# Side-chain edits in a minibinder designed against protein-L-isoaspartate O-methyltransferase

Target, protein-L-isoaspartate O-methyltransferase from a Gammaproteobacteria bacterium: MKDHNSSSLNKVKNYIRTFNIIDEDVLDSMCDTDRSLFTPDYYKPFAYSDIQIPLSHGQKMLLPSVEGTILQEMKLTKEDKLLVCGSGTGYLSVCATKLASHVTGIDIHEDFILKSFENTKTHKPKNLSLKHLDINNNWDIISDYNRIIMTFSVNSSKMILDHMSEDSRAFIFTGDEYSPIKSGKIISKTENNGYTRDHIIQTNINHIIKGLNDDD

Starting minibinder, 89 residues: MSLEEIQEVFKEFQEAAKDYDPDDPEQVDDMGRLHLELKFFAALPDDDLSDEEKALREEVQEALQALKEQVMRQAEEREAKDDRRRRRR

Structure prediction before any mutation:
């Protein structure tokens, strides 16, 4: 268990800044959320290392630098309803509760949802919902949110764009399933069915779970 | 944290790493504290470090990487054993 007194919290915040995270609200959200509580026990010493910590099912935690980049680029406000697809251990979703009005985290893996409840049971945010849900059969849920984060890659943005409401914003990853590097992008749906796409980062990330292609 | 304090944390880390058992909760907690302190030291800007501290940072970074690689190898070995057990009756 790591000591989280105010001196320790300043060190964590300063460390996260080295990832080019400059938004003070994002820094505070990541610092105030103890990542080690969301990290599998085996890997707890590496909770703040910029590595992909292994999870069950061949999945991995995002890099802290990627998490911070996503949160910063999403420009979340207390008027936003956020959907996090691939909520995993719950860390990113809980960080987002400090920035958005409401956060819904979904994951195809029920044990990740159960673990996320476990990780938050002591101080569960009042504005967090966690659901076991397969996005491949539920793309329509996207239209209920004005902010969307996908923590896994898809082959193309078509399904997300087709289901985004006007004036919504998404952070997604695209690329071929077997490509080692995926493209992280902001998609903004504008009035009159317009949209913009802005490339933000390139990183290694797991692809949407096999059995249903995002291009269906 | 002073150079002497960082050196003491590093010495303690090196000792803890020798027979580190990531399945032992007490060792995980101890290593978490040590690893994080060293990680924060290593991330300080060059302008905040003396030449002596920069040299120590290089040693610390190598040791942190070695522990990471050790733990990742142990995890792979655990996974390989589980796969063999599943393939037997």
């Amino acid at each position: 268990m790591k000591d989280h007194n105010s001196s320790s919290l300043n060190k964590v915040k300063n460390y996260i800044r080295t990832f080019n995270i400059i938004d003070e609200d994002v820094l505070d959200s990541m610092c105030d959320t103890d990542r080690s509580l969301f990290t599998p026990d085996y890997y707890k010493p590496f909770a703040y290392s910029d590595i992909q910590i292994p999870l069950s099912h061949g999945q991995k935690m995002l890099l802290p630098s990627v998490e911070g980049t996503i949160l910063q680029e999403m420009k979340l406000t207390k008027e936003d309803k956020l959907l996090v697809c691939g909520s995993g251990t719950g860390y990113l979703s809980v960080c987002a509760t400090k920035l958005a009005s409401h956060v819904t985290g979904i994951d195809i893996h029920e044990d990740f949802i159960l673990k996320s409840f476990e990780n938050t049971k002591t101080h569960k945010p009042k504005n967090l919902s966690l659901k076991h849900l397969d996005i491949n059969n539920n793309w329509d849920i996207i239209s209920d949110y004005n902010r969307i984060i996908m923590t896994f890659s898809v082959n193309s943005s078509k399904m997300i764009l087709d289901h985004m409401s006007e004036d919504s914003r998404a952070f997604i990853f695209t690329g071929d399933e077997y490509s080692p590097i995926k493209s992280g992008k902001i998609i903004s749906k504008t009035e009159n069915n317009g949209y913009t796409r802005d490339h933000i980062i390139q990183t290694n990330i797991n692809h949407i779970i096999k059995g249903l292609n995002d291009d269906d | 944290m002073s150079l002497e304090e960082i050196q003491e944390v590093f010495k303690e880390f090196q000792e803890a790493a020798k027979d580190y058992d990531p399945d032992d909760p007490e060792q995980v907690d101890d290593m978490g504290r040590l690893h994080l302190e060293l990680k924060f030291f290593a991330a300080l800007p060059d302008d905040d470090l003396s030449d002596e501290e920069k040299a120590l940072r290089e040693e610390v970074q190598e040791a942190l990487q070695a522990l990471k690689e050790q733990v990742m190898r142990q995890a792979e070995e655990r996974e390989a054993k589980d796969d063999r057990r599943r393939r037997r009756r």

All structures and binding effects described here were predicted by computation, and none was measured.

Trial 1. Pro22Arg was predicted to destabilize the complex severely, and the starting sequence remained the working design. Pro22, in a binder loop, had rested against target Tyr42. The arginine variant could not be placed reliably on the target, so its contacts were unknown. Proline restricts the backbone and offers a compact nonpolar surface to an aromatic ring, and a long, flexible, charged side chain may have sacrificed both properties.

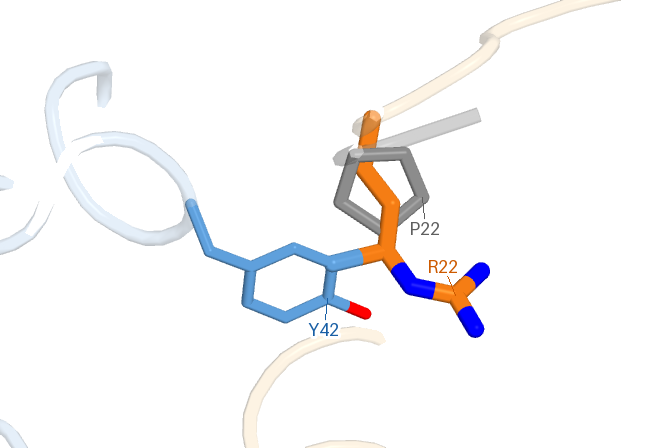
Pro22Arg beside target Tyr42, with the old side chain in gray, the new one in orange and target residues in blue. Each close-up shows one of several predicted models, with close polar atoms joined by dashes; some don't hold up in repeat predictions, and the text doesn't count them.

Trial 2. Phe40Asp gave weaker predicted binding and was not kept. From the binder's second helix, Phe40 had lain against Lys11, Val12 and Tyr15 on a helix of the target. No dependable binding arrangement emerged with aspartate. Although the nearby lysine might seem to invite an acid, the result suggested that this patch needed a broad nonpolar surface, which a short carboxylate could not supply.

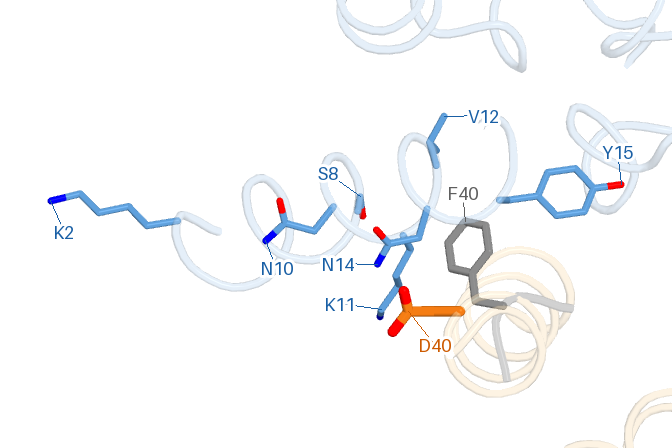
Phe40Asp with nearby target residues, including Lys11, Val12 and Tyr15.

Trial 3. Arg78Glu was far inferior to the working design by the score and was discarded. Arg78, in the binder's third helix, had leaned on target Tyr42, whereas the position of the glutamate variant on the target was uncertain. Arginine can lay its long chain and flat, positive head along an aromatic ring. Shortening the side chain and reversing its charge plausibly removed that support.

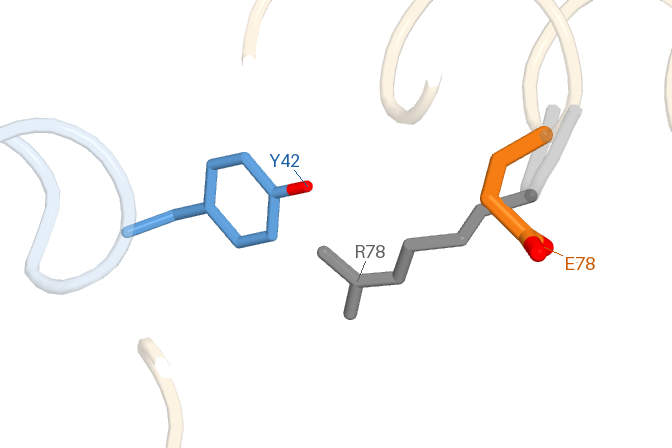
Arg78Glu and target Tyr42.

Trial 4. His35Phe was predicted to be advantageous and entered the working design. In the binder's second helix, His35 had contacted Pro45 and Phe46 of a target loop and formed a hydrogen bond to the Pro45 backbone. Phenylalanine kept both neighbors but gave up the bond. Elsewhere, binder Leu67 lost contact with target Phe46, and binder Val71 with target Tyr43. The gain despite these losses suggested that a less polar ring suited the proline and phenylalanine surface.

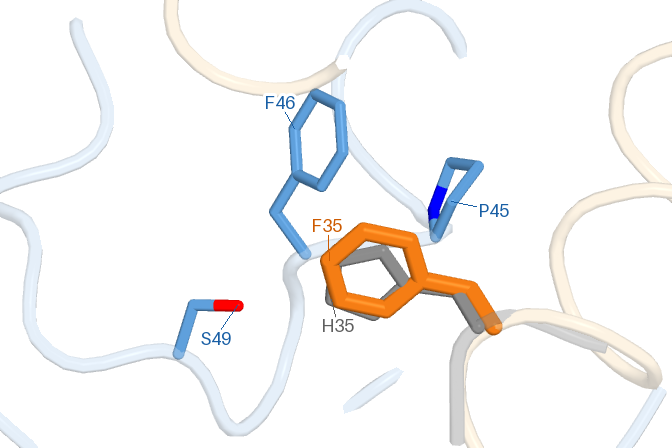
His35Phe with target Pro45, Phe46 and Ser49.

Trial 5. Asp23Val/Val71Leu was predicted to be highly damaging, and neither edit was retained. Binder Asp23, in the loop, had touched target Tyr42, while Val71, in the third helix, had met target Tyr42 and Phe46. The double variant yielded no trustworthy model of the complex. Valine might have disturbed the loop, or the larger leucine might have crowded the aromatic rings, but the two effects could not be separated.

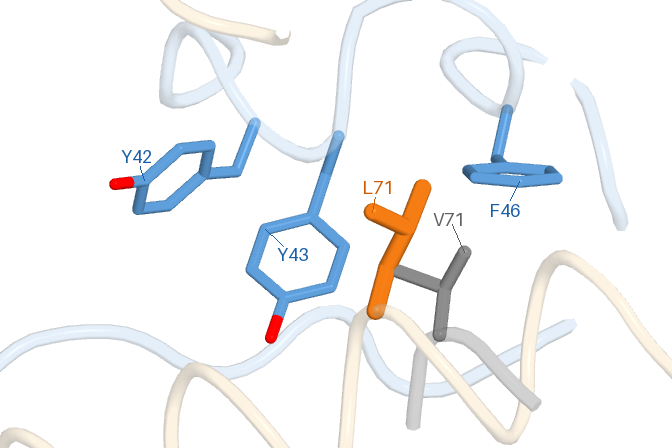
The Val71Leu edit with target Tyr42, Tyr43 and Phe46.

Trial 6. Ala75Gly was superior by the score and was carried forward. In the working design, Ala75 of the binder's third helix had sat against target Tyr42 and Tyr43, and glycine only grazed them. The contacts did not explain the improvement, particularly as glycine usually makes a helix less stable.

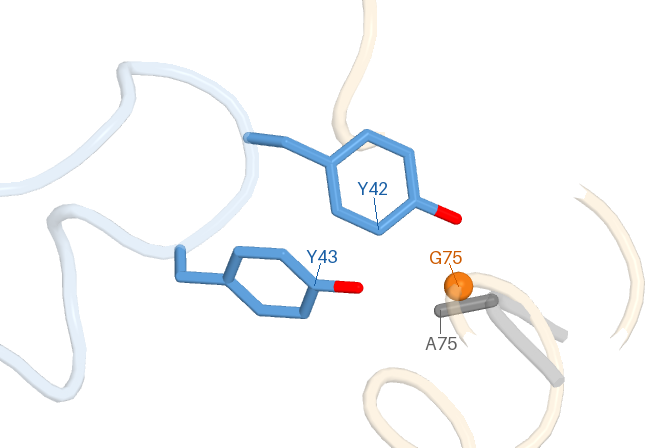
Ala75Gly with target Tyr42 and Tyr43.

Trial 7. Gly32Ser strengthened predicted binding and was adopted. Gly32, in the binder's second helix, had made only marginal contact with target Pro45. Serine was similarly peripheral, brushing target Lys44 as well as Pro45. Such faint contacts offered little explanation, although replacing a flexible glycine may have steadied the helix facing this target loop.

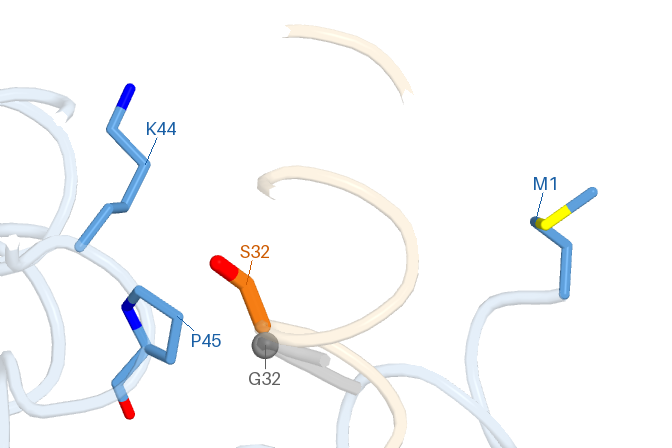
Gly32Ser with target Met1, Lys44 and Pro45.

Trial 8. Lys68Leu was predicted to stabilize the complex and became part of the working design. In the binder's third helix, both side chains lay against target Phe46 and Ile51, and after the edit the neighboring binder Leu67 regained its contact with Phe46. Since both target partners were hydrophobic, leucine probably preserved the useful hydrocarbon contact of lysine without bringing a charge to a nonpolar patch.

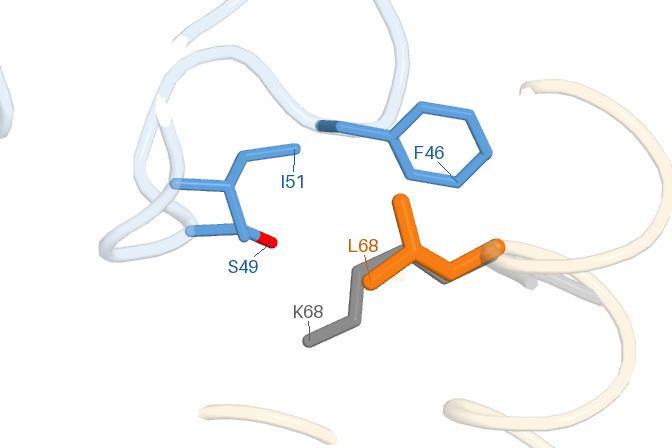
Lys68Leu with target Phe46, Ser49 and Ile51.

Trial 9. Lys39Leu/Leu68Ile was superior to the working design by the score, and both edits were kept. Lys39, in the binder's second helix, had contacted target Tyr15, and leucine there reached both Tyr15 and Tyr48, linking the target's helix and loop. At binder position 68, isoleucine held on to target Phe46 but no longer met Ile51. Nonpolar contact with the two tyrosines was a plausible source of the gain, but neither edit was tested alone, so neither could be credited.

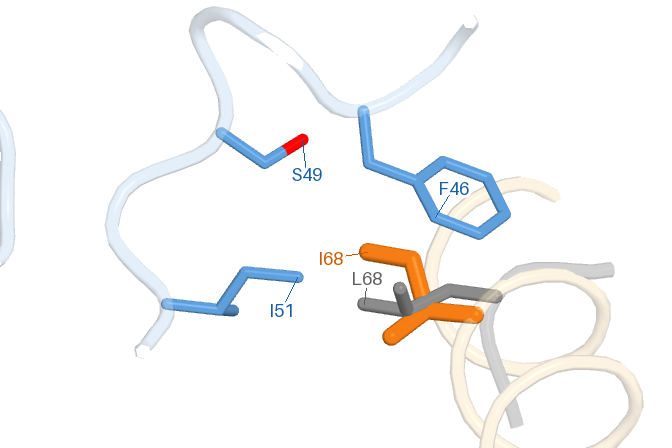
The Leu68Ile edit with target Phe46, Ser49 and Ile51.

Trial 10. Gln74Glu left predicted binding essentially unchanged, and the working design kept glutamine. Both residues, in the binder's third helix, only skimmed target Tyr42. Swapping an amide for a similarly sized acid presumably mattered little because the side chain was at the edge of the interface.

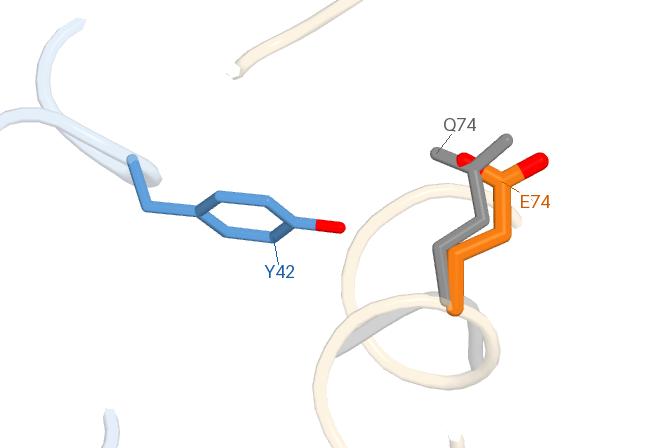
Gln74Glu and target Tyr42.

Trial 11. Val28Arg was predicted to be tolerated, with no clear advantage, and was not adopted. Val28, in the binder's second helix, had rested on target Lys44. Arginine instead lay against target Asp41, forming a salt bridge with its side chain and a hydrogen bond to its backbone. These bonds may have done no more than repay the lost Lys44 contact and the cost of ordering a long side chain and displacing water.

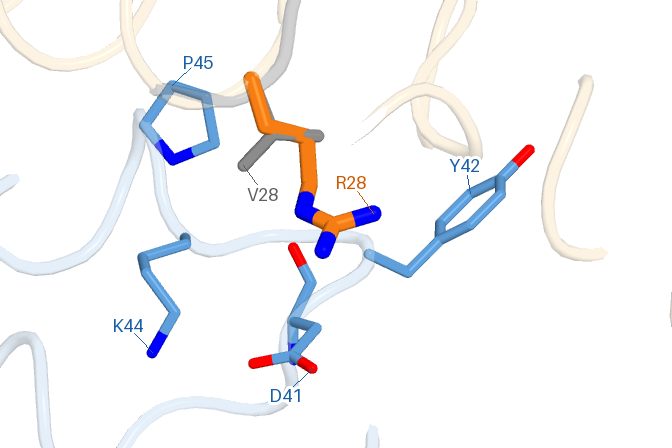
Val28Arg with target Asp41, Tyr42, Lys44 and Pro45.

Trial 12. Asp19Asn was about equal to the working design by the score and was set aside. Neither residue at this binder loop position made a persistent contact with the target. Removing the negative charge while preserving the shape therefore had no evident interaction to improve or disrupt.

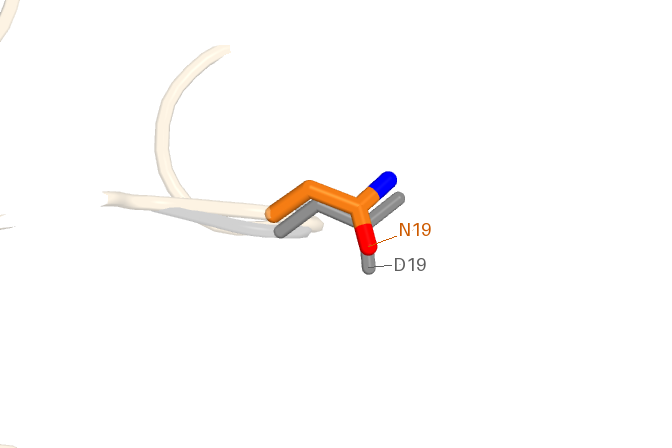
Asp19Asn, with no target residue near enough to be drawn.

Trial 13. Val28Ile had no appreciable effect on predicted binding, so valine stayed. The slightly larger isoleucine preserved the binder's contact with target Lys44 and extended to target Asp41. Together with the arginine result, this suggested that position 28 accepted varied side chains and that reaching Asp41 brought little benefit.

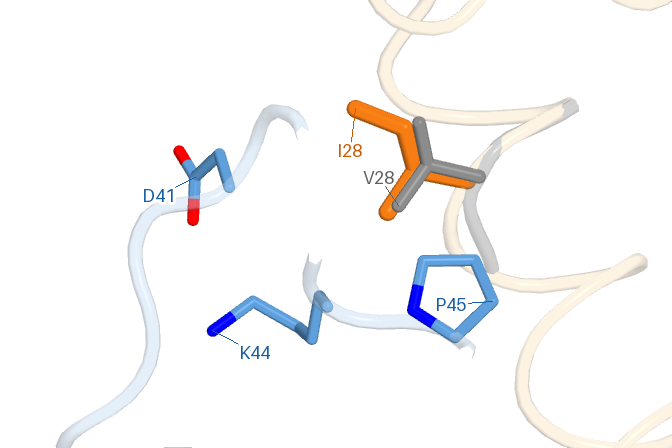
Val28Ile with target Asp41, Lys44 and Pro45.

Trial 14. Phe35Trp/Gly75Tyr was predicted to be tolerated but no better, and the working design was unchanged. Tryptophan retained the contacts of binder Phe35 with target Pro45 and Phe46, and added hydrogen bonds to the Pro45 backbone and to target Ser49. Tyrosine settled against target Tyr42 and Tyr43, which glycine had scarcely reached, and gained a backbone hydrogen bond to Tyr42. Binder Val28 also picked up target Pro45, and binder Ile68 picked up target Ile51. The richer contacts thus brought no net gain, although opposing effects of the two edits could not be excluded.

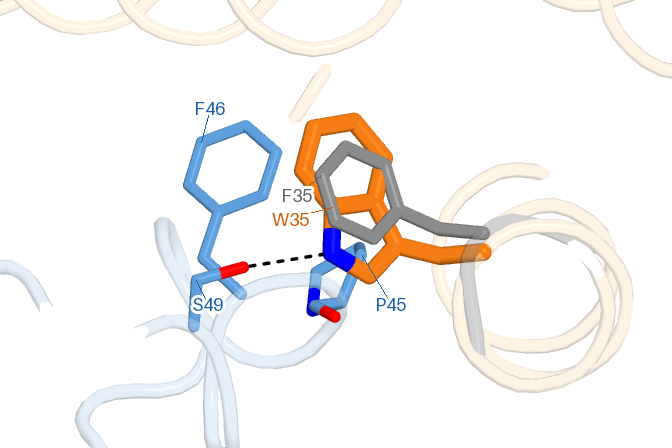
The Phe35Trp edit with target Pro45, Phe46 and Ser49.

Trial 15. Leu36Ile neither stabilized nor destabilized the predicted complex appreciably and was not carried forward. Leu36, in the binder's second helix, had lain against target Tyr48. Isoleucine kept this contact and added one with the target's N-terminal Met1. Either branched hydrocarbon apparently served the tyrosine, and contact with a potentially mobile chain end may have been worth little.

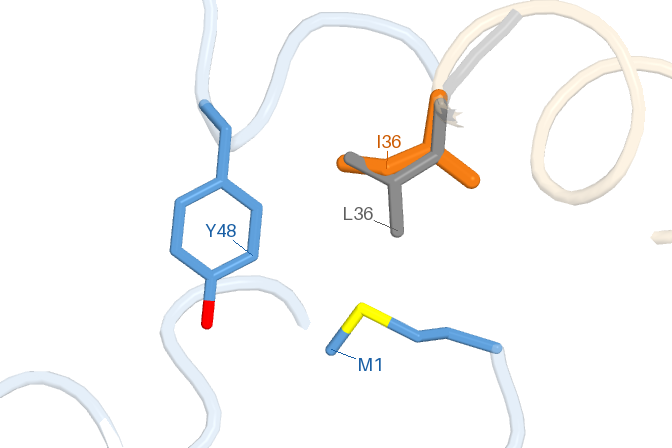
Leu36Ile with target Met1 and Tyr48.

Trial 16. Gly75Asn was comparable to the working design by the score, and glycine was retained. Where glycine had only glancing contact, asparagine lay against target Tyr42 and Tyr43, with a backbone hydrogen bond to the former and another hydrogen bond to the latter. Binder Ile68 also gained contact with target Ile51. The new bonds may simply have replaced bonds to water. Because larger residues fitted here, simple relief of crowding was an unlikely explanation for the earlier advantage of glycine over alanine.

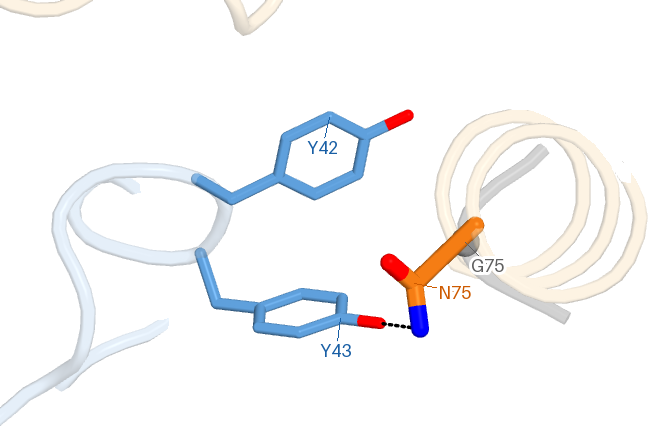
Gly75Asn with target Tyr42 and Tyr43.

The best design overall was the one obtained in trial 9, which differed from the start by Gly32Ser/His35Phe/Lys39Leu/Lys68Ile/Ala75Gly. It was far superior to the starting design by the score, and its interface was predicted with confidence.

Final minibinder: MSLEEIQEVFKEFQEAAKDYDPDDPEQVDDMSRLFLELLFFAALPDDDLSDEEKALREEVQEALQALIEQVMRQGEEREAKDDRRRRRR

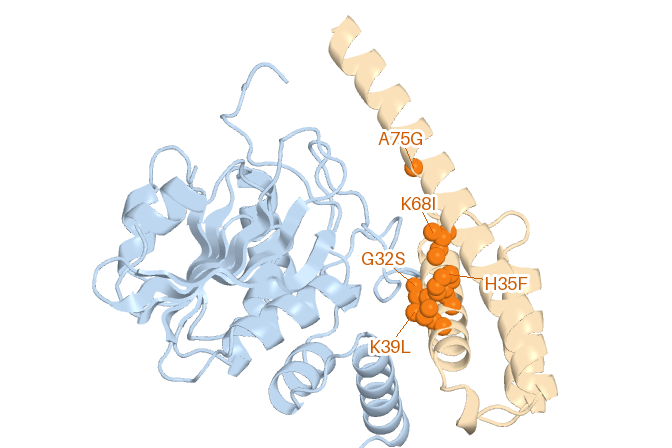
The whole final complex, with the target in pale blue, the binder in pale orange and the side chains that differ from the start as orange spheres.

The predictions favored a largely nonpolar binder face covering the target loop from Tyr42 to Pro54 and the helical patch of Lys11, Val12 and Tyr15. Around target Pro45 and Phe46, they favored phenylalanine over histidine at binder position 35 and a branched hydrocarbon over lysine at 68, supported by Met31, Leu67 and Val71. The target's helical patch preferred the aromatic Phe40 to an acid, and target Tyr48 accepted leucine or isoleucine at binder position 36. Binder Leu39 spanned target Tyr15 and Tyr48, though its benefit was seen only together with Ile68. Binder Met72, which was never varied, covered target Tyr43, Ile51 and Pro54.

Target Tyr42 was surrounded by binder Pro22, Asp23, Val71 and Arg78, and the largest predicted losses all involved these residues. The predictions therefore favored keeping them and avoiding Pro22Arg, Arg78Glu and the Asp23Val/Val71Leu pair. Serine at binder position 32 and glycine at 75 were preferred to the starting residues for reasons the contacts left unclear, while positions 19, 28 and 74 tolerated the edits tried. Adding hydrogen bonds or a salt bridge gave no clear predicted gain in these trials, whereas replacing polar or charged side chains with hydrophobic ones against the target's nonpolar surfaces was repeatedly favored.